# Shaping a nanobody against HigA

The target is the killer suppression protein HigA from Microcystis, possibly a single domain of it.

Target sequence: MDIVFKEKKFENECNSQRSLKKQYGEKMAKKIRQRLDDLKAVIVLEEMRSLPGRCHELLYNRAGQLSLDLVHPLRLIFEPANIPIPQKADGGIDWKKVTAVVIIGIDDTHD

The site combines an N-terminal strand and loop, the helix that follows, and a neighboring patch of strands and loops. The binder is a 124-residue nanobody with three binding loops, CDR1 to CDR3.

Starting design: QVQLVESGGGSVQAGGSLRLSCAASGSSISDYYMAWFRQAPGKGREGVAVIYTKPYYADAVKGRFTISQDNAKNTLYLQMNSLKPEDTAMYYCAAATEVRTPNPDAFASAADYWGQGTQVTVSS

Here is the predicted structure of the unmutated complex.
Amino acid sequence: MDIVFKEKKFENECNSQRSLKKQYGEKMAKKIRQRLDDLKAVIVLEEMRSLPGRCHELLYNRAGQLSLDLVHPLRLIFEPANIPIPQKADGGIDWKKVTAVVIIGIDDTHD
Amino acid sequence: QVQLVESGGGSVQAGGSLRLSCAASGSSISDYYMAWFRQAPGKGREGVAVIYTKPYYADAVKGRFTISQDNAKNTLYLQMNSLKPEDTAMYYCAAATEVRTPNPDAFASAADYWGQGTQVTVSS
Repeated sequence: MDIVFKEKKFENECNSQRSLKKQYGEKMAKKIRQRLDDLKAVIVLEEMRSLPGRCHELLYNRAGQLSLDLVHPLRLIFEPANIPIPQKADGGIDWKKVTAVVIIGIDDTHD
Repeated sequence: QVQLVESGGGSVQAGGSLRLSCAASGSSISDYYMAWFRQAPGKGREGVAVIYTKPYYADAVKGRFTISQDNAKNTLYLQMNSLKPEDTAMYYCAAATEVRTPNPDAFASAADYWGQGTQVTVSS
């Protein structure tokens, strides 16, 4: 898929494996790289369901965001970046039509 | 913050080429997402090209225009080939620290800093 980063600072960190390791440590840097490479490689978001990292939609105060597992308890948070955002008839995200994502950052969702 | 100054505009015949430059000062261009916009007389400002993880282009300029940047020179470029009369506009560079989509037109609402513009005129 097409990937953009919400924050330029985070994109700059991700463009260098050395910077990722320095900022997040080796284990986190490997996970971040793996998740970003998977997101780049798939054609549509639906394909992420068959890959590691338990890709899923977040609920409540994070509705509209998605999560991929990093090193527990941290997650890679992202959103659909298509305009308009593809929706099913019931208002949920239509993963079969999502072709672009925006990377929000790393967070502990607890939910 | 960052100040942006465009140059390299001018008059050219259809089918010609121009290279626009956007010199940045006050901050490193590498700390920003960078884009080119244009505005024709009596029309709204439209996105031309943006550098995200890769270059993205408006449909009207795909295959003819190339956006690039040189962080060492702190400068953004737009190489414009196969120019058409409809490319006639004032061209602006813009900078943002945050974005939500790869669409060049959507960059305008995210842009924090703008240049003064450089005029491009393409005659038939």

Numbering runs sequentially along each chain, without an antibody scheme. All structures and outcomes here are computed, not measured. Each round changes binder residues in the parent, the best design so far.

## Around target Ile83 and Asp2

Round 1. In CDR3, Pro104 has no steady target contact and Ala106 grazes target Ile83. What do Pro104Val and Ala106Arg do together?

Prediction: The modelled interaction gets stronger, and both changes enter the parent. Val104 still makes no steady contact, but Arg106 and binder Asn103 now pack against Ile83. Better cover for this hydrophobic residue may explain the gain, though neither change is tested alone.

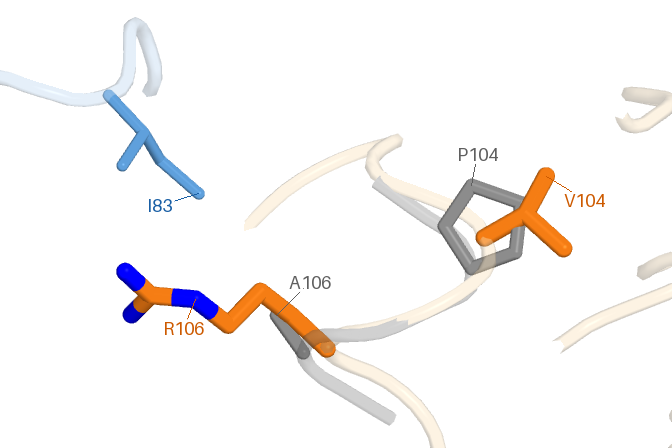
Ala106Arg and Pro104Val near target Ile83, with old side chains gray, new ones orange and target residues blue. Dashes in these pictures mark polar contacts in a single prediction; only those that persist from model to model count as bonds in the text.

Round 2. Tyr56 in CDR2 rests against target Asp2 and hydrogen-bonds to it. How does Tyr56Arg compare?

Prediction: The modelled interaction is about the same, so the parent stays. Arg56 forms a salt bridge with Asp2, and binder Pro102 gains contact there. However, binder Lys54 loses its own bridge to Asp2, and binder Tyr33 its hydrogen bond to target Glu11. Gains and losses probably cancel.

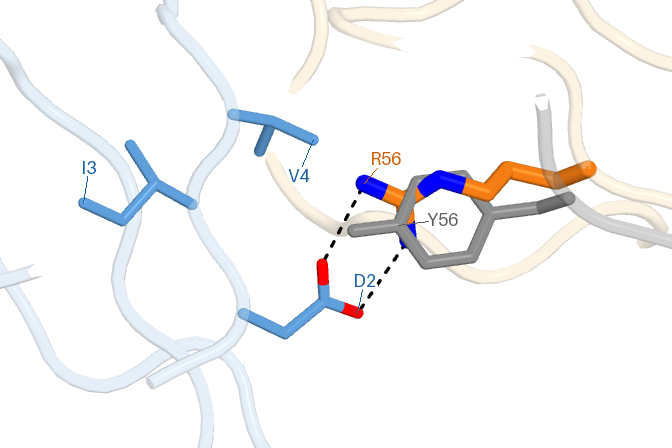
Tyr56Arg beside target Asp2, Ile3 and Val4.

## From target Phe5 to Glu11

Round 3. Tyr32 in CDR1 only brushes target Lys8. What follows from Tyr32Asp?

Prediction: The variant is expected to be a far weaker binder and cannot be placed reliably on the target. So light a contact does not explain this; the ring may support the binder's own loops.

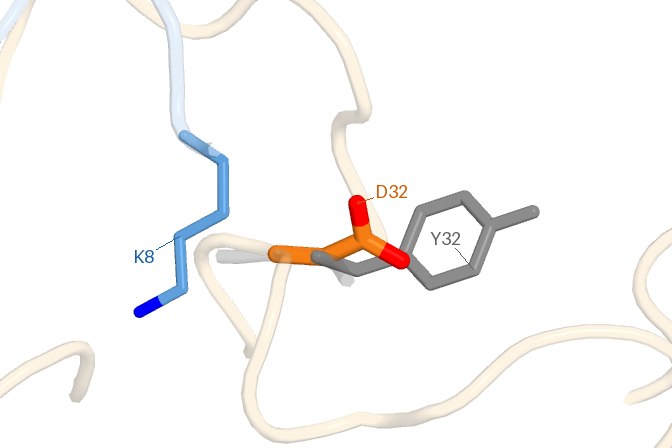
Tyr32Asp, laid onto the parent's pose, near target Lys8.

Round 4. Glu98 in CDR3 lies against target Lys6 and Glu7, close to the latter's like charge. What does shortening it with Glu98Asp do?

Prediction: The modelled interface deteriorates sharply, leaving no trustworthy pose. Since the charge is unchanged, the longer side chain's reach probably matters.

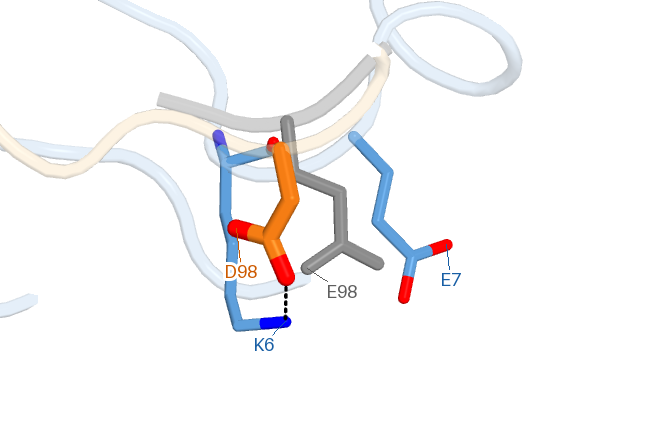
Glu98Asp beside target Lys6 and Glu7.

Round 5. With Tyr32 skimming target Lys8 and Glu98 against target Lys6 and Glu7, how does Tyr32Asn plus Glu98Arg fare?

Prediction: This pair is predicted to bind far worse, with no dependable placement. Arginine could in principle complement Glu7, but losing the Tyr32 ring may mask any benefit.

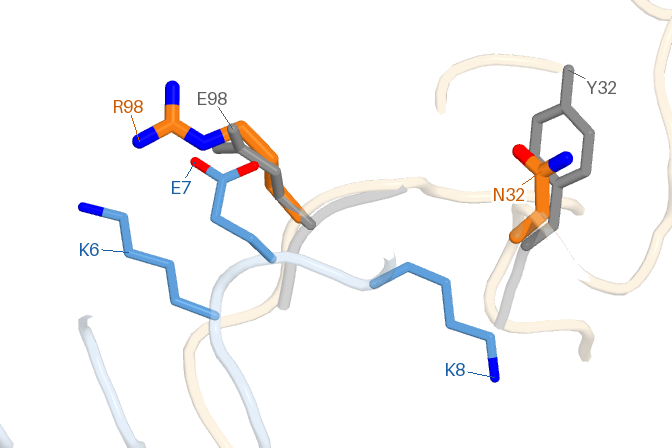
Glu98Arg and Tyr32Asn near target Lys6, Glu7 and Lys8.

Round 6. Tyr33 in CDR1 hydrogen-bonds to the target's Phe5 backbone and Glu11, and packs against Lys8 and Glu11. Thr53 in CDR2 bonds to the target's Ile3 backbone and touches Phe5. What about Tyr33Arg with Thr53Tyr?

Prediction: The combination is computed to be highly unfavorable, and its pose is uncertain. Replacing two residues that bond to the target's backbone may disturb a close fit.

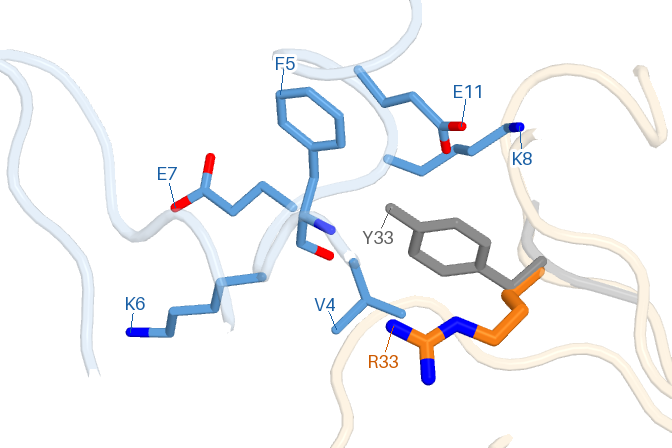
Tyr33Arg, laid onto the parent's pose, beside target Phe5, Lys8 and Glu11.

## Along CDR3

Round 7. Ala108 makes no lasting contact with the target. What is the effect of Ala108Arg?

Prediction: The variant is expected to be a stronger binder and becomes the parent. Arg108 makes no lasting contact either, so the contacts leave this gain unexplained.

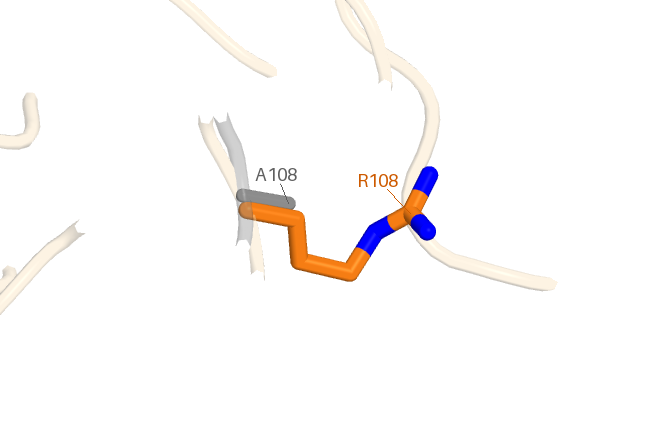
Ala108Arg, with no target residue close enough to draw.

Round 8. Thr97 shares a backbone-to-backbone hydrogen bond with target Lys8. How does Thr97Lys perform?

Prediction: The modelled interface is essentially unchanged, and the parent keeps Thr97. Lys97 makes the same bond, probably because that bond needs no particular side chain.

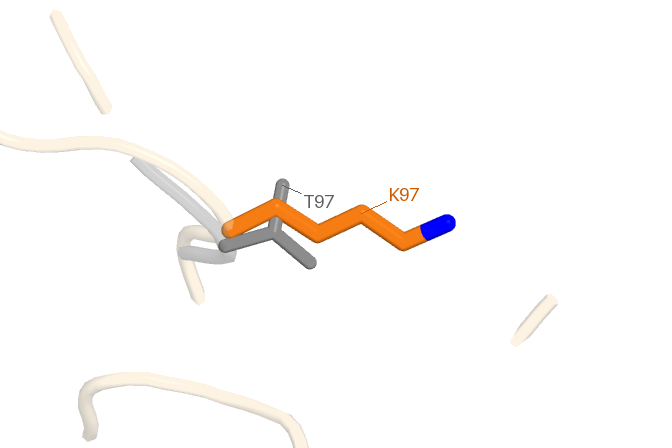
Thr97Lys, with no target residue near enough to show.

Round 9. Thr101 hydrogen-bonds to the backbone of target Ala81 and packs against target Ile83. Where does Thr101Asn lead?

Prediction: The modelled interaction gets much weaker. Asn101 still touches Ile83 but loses the hydrogen bond. Binder Val99 and Pro102 lose contact with target Val4 and Ala100, respectively, and binder Tyr56 loses its bond to target Asp2. Threonine's compact, branched shape may help seat the loop.

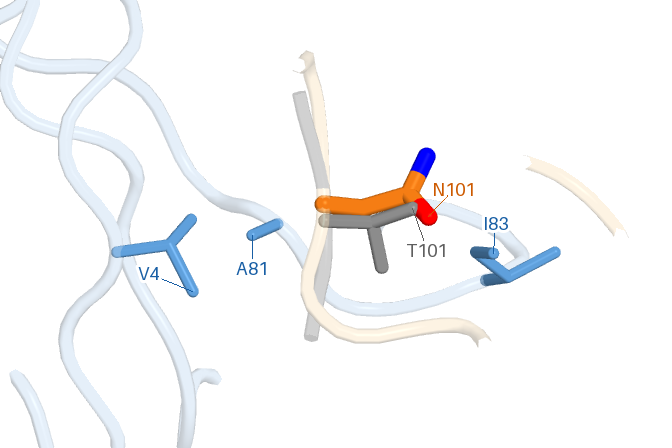
Thr101Asn among target Val4, Ala81 and Ile83.

## CDR1 and CDR2

Round 10. Tyr52 packs against target Val4, while Tyr56 touches and hydrogen-bonds to target Asp2. What happens when Tyr52Leu accompanies Tyr56Arg?

Prediction: The design is predicted to bind better, and both changes carry forward. Leu52 keeps the Val4 contact, and Arg56 takes over binder Lys54's salt bridge to Asp2. Binder Thr53 trades contact with target Phe5 for two hydrogen bonds to target Glu11, while binder Tyr33 loses its Glu11 bond and gains contact with target Glu7. Since Tyr56Arg alone was neutral in an earlier parent, the smaller leucine may help CDR2 settle, alone or with the arginine.

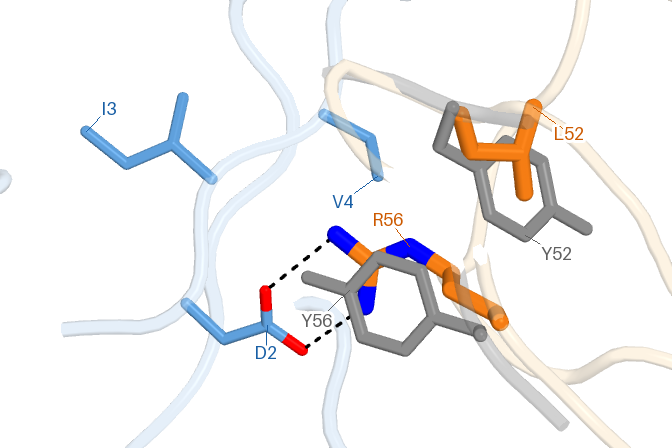
Tyr56Arg and Tyr52Leu beside target Asp2, Ile3 and Val4.

Round 11. Tyr33 bonds to the target's Phe5 backbone and lies against Glu7 and Lys8; Thr53 bonds to the target's Ile3 backbone and Glu11. How do Tyr33Pro and Thr53Ile fare?

Prediction: The modelled interface deteriorates severely, with no credible pose. Neither new side chain can hydrogen-bond, which may explain the loss, and proline may also distort CDR1.

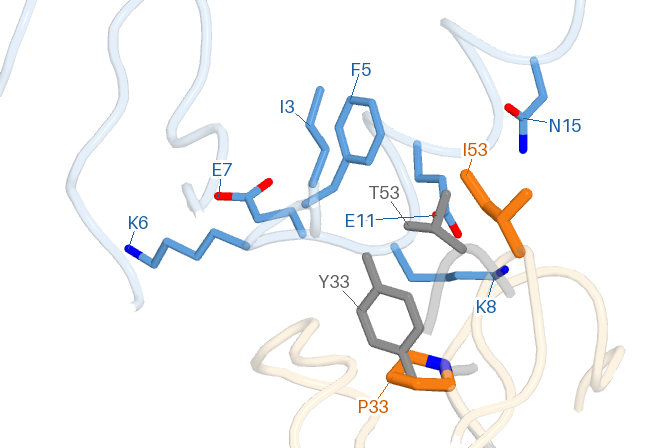
Thr53Ile and Tyr33Pro, laid onto the parent's pose, near target Ile3, Phe5, Lys8 and Glu11.

Round 12. Asp31 in CDR1 lightly touches target Lys8 and Asn12. What does removing its charge with Asp31Asn do?

Prediction: The change is computed to be roughly neutral and is not kept. Asn31 makes the same glancing contacts, suggesting that this charge contributes little.

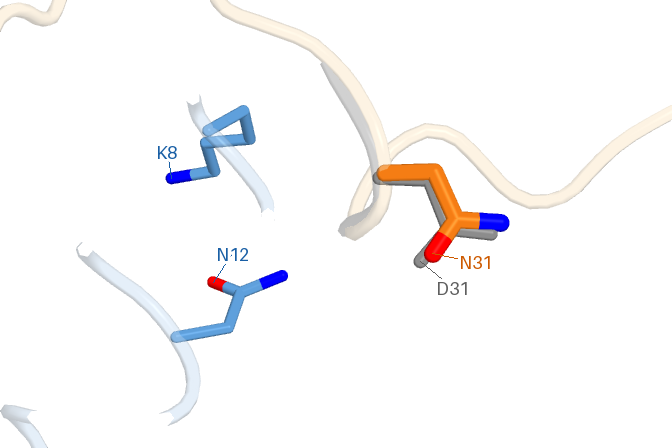
Asp31Asn near target Lys8 and Asn12.

Round 13. Thr53 hydrogen-bonds to target Ile3 and Glu11, and Glu98 rests on target Lys6 and Glu7. What comes of Thr53Tyr with Glu98Gln?

Prediction: A weaker binder is expected, so the parent stands. Gln98 keeps its packing and hydrogen-bonds to Glu7. Tyr53 packs against target Ile3, Glu11 and Lys40, but retains only the bond from its own backbone to Glu11. Binder Arg56 gains a bond to the Ile3 backbone, while binder Asn103 leaves target Ile83. The added contacts may not repay threonine's lost bonds.

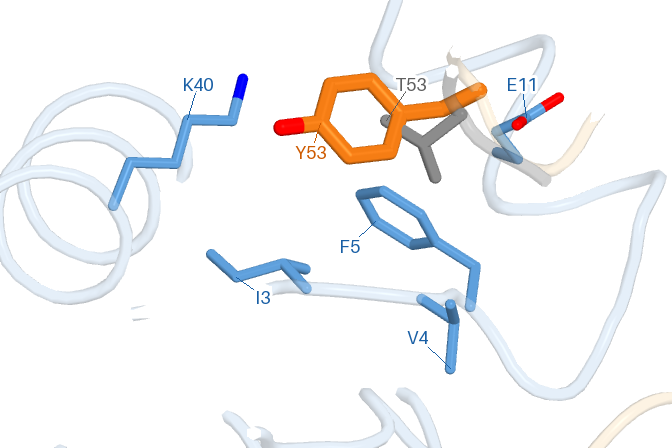
Thr53Tyr among target Ile3, Phe5, Glu11 and Lys40.

Round 14. Ser30 in CDR1 bonds through its backbone to target Asn12, and Leu52 touches target Val4. What do Ser30Arg and Leu52Phe bring?

Prediction: The modelled interaction gets weaker. Both contacts survive, and Arg30 adds packing on Asn12. Binder Tyr33 swaps its target Glu7 contact for a bond to target Glu11, while binder Thr53 loses its backbone bond to Glu11. This partly reverses round 10, hinting that a ring at 52 fits less well, though Arg30 could be responsible.

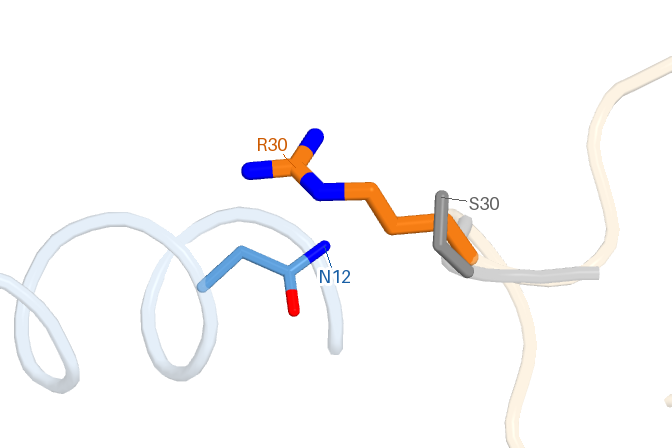
Ser30Arg beside target Asn12.

Round 15. Tyr33 contacts target Phe5, Glu7 and Lys8, and Arg56 pairs with target Asp2. How does Tyr33Val plus Arg56Pro compare?

Prediction: It is predicted to bind much worse and has no reliable pose. Valine lacks tyrosine's reach and hydroxyl, and proline cannot form a salt bridge; either could be costly.

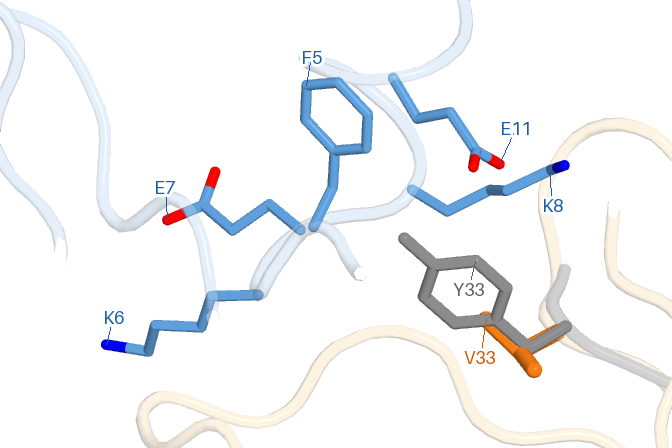
Tyr33Val, laid onto the parent's pose, near target Phe5, Glu7 and Lys8.

## The target's N-terminal stretch and its neighbors

Round 16. In CDR3, Arg100 forms a salt bridge with target Glu79 and lies against like-charged target Lys6. Pro102 touches target Asp2 and Val4. What about Arg100Tyr with Pro102Arg?

Prediction: The pair is computed to be unfavorable. Tyr100 keeps only the Lys6 contact, while Arg102 bridges to Asp2 and touches target Ala100. Binder Val99 and Asn103 leave target Val4 and Ile83, and binder Thr53 loses its backbone bond to target Glu11. Losing the Glu79 bridge or proline's rigidity may loosen the loop.

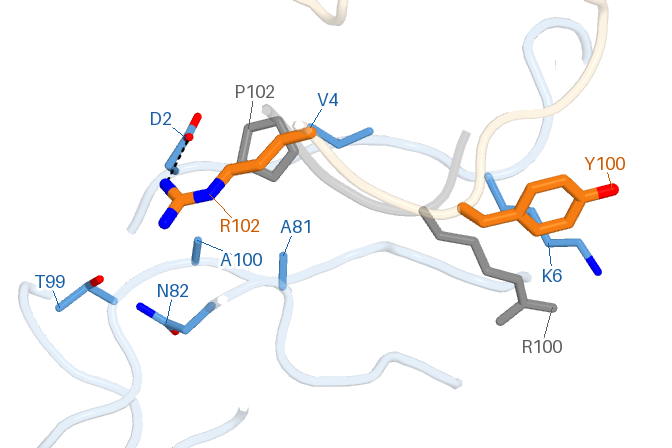
Pro102Arg and Arg100Tyr near target Asp2, Val4, Lys6 and Ala100.

Round 17. Thr97 bonds to the backbone of target Lys8, and Thr101 now only packs against target Ile83. How do Thr97His and Thr101Val perform?

Prediction: The modelled interface deteriorates. His97 keeps the backbone bond, Val101 keeps Ile83, and both Val101 and binder Pro102 reach target Ala81. Binder Tyr33 gains a bond to target Glu11 as binder Thr53 loses its backbone bond there. These contacts offer no clear explanation.

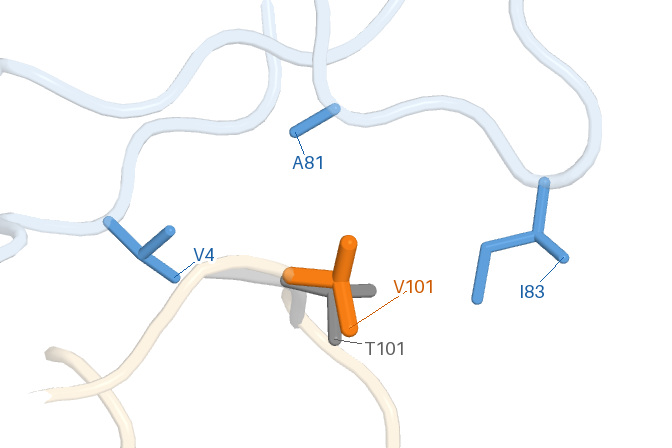
Thr101Val among target Val4, Ala81 and Ile83.

Round 18. Tyr33 bonds to the target's Phe5 backbone and packs against Glu7 and Lys8, while Lys54 in CDR2 just grazes target Asp2. What follows from Tyr33Arg with Lys54Asp?

Prediction: The modelled interaction gets far weaker, and neither change is kept. Arg33 bonds to the target's Phe5 and Lys6 backbones and bridges to Glu11, binder Glu98 bridges to Lys6, and Asp54 has no steady contact. Yet binder Ser30, Thr53 and Thr97 lose their bonds to target Asn12, Ile3 and Lys8, respectively. The new charges may pull the loops out of alignment.

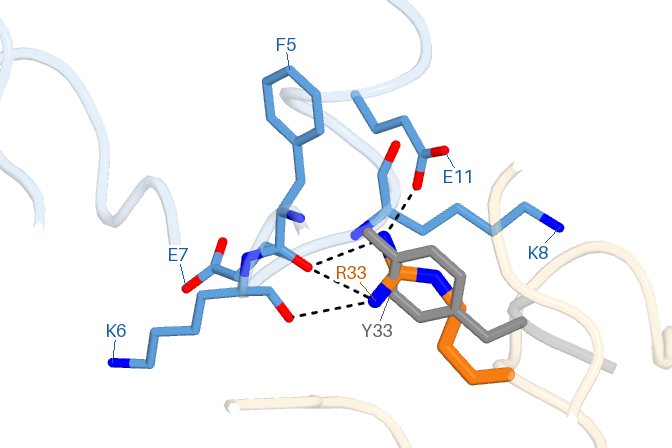
Tyr33Arg beside target Phe5, Lys6, Lys8 and Glu11.

## The whole interface

The best design comes from round 10 and carries Tyr52Leu, Tyr56Arg, Pro104Val, Ala106Arg and Ala108Arg. It is predicted to bind far better than the start, with a confidently modelled interface.

Final design: QVQLVESGGGSVQAGGSLRLSCAASGSSISDYYMAWFRQAPGKGREGVAVILTKPRYADAVKGRFTISQDNAKNTLYLQMNSLKPEDTAMYYCAAATEVRTPNVDRFRSAADYWGQGTQVTVSS

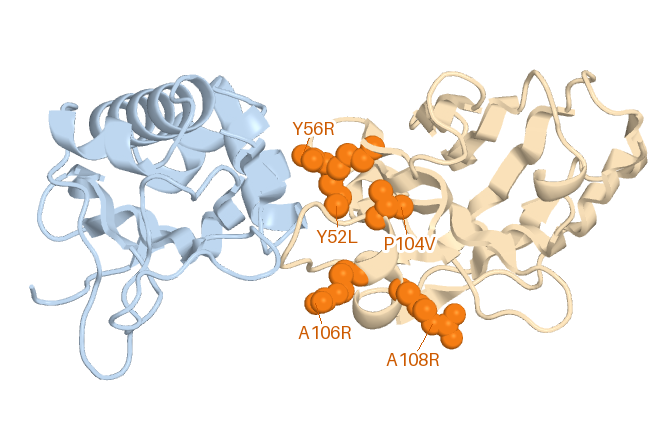
The final complex, with the target pale blue, the binder pale orange and side chains that differ from the start as orange spheres.

The predictions favor a binder that hydrogen-bonds along the target's N-terminal backbone. Binder Tyr33 reaches Phe5, the small hydroxyl-bearing Thr53 meets Ile3 and also Glu11, and the backbones at 97 and 99 pair with Lys8 and Lys6. Binder Leu52, Val99 and Pro102 give target Val4 compact nonpolar partners, while Thr101, Asn103 and Arg106 cover target Ile83. Arginines at 56 and 100 complement target Asp2 and Glu79, and Arg108 is favored without an evident contact.

The models tolerate Asn31 and Lys97, but argue against aspartate at 32 or 98 and asparagine at 101. Every variant replacing Tyr33 or Thr53 is also predicted to bind worse, though always with a second change. Above all, the predictions discourage gaining salt bridges or bulk at the cost of the hydrogen bonds that align the loops with the target.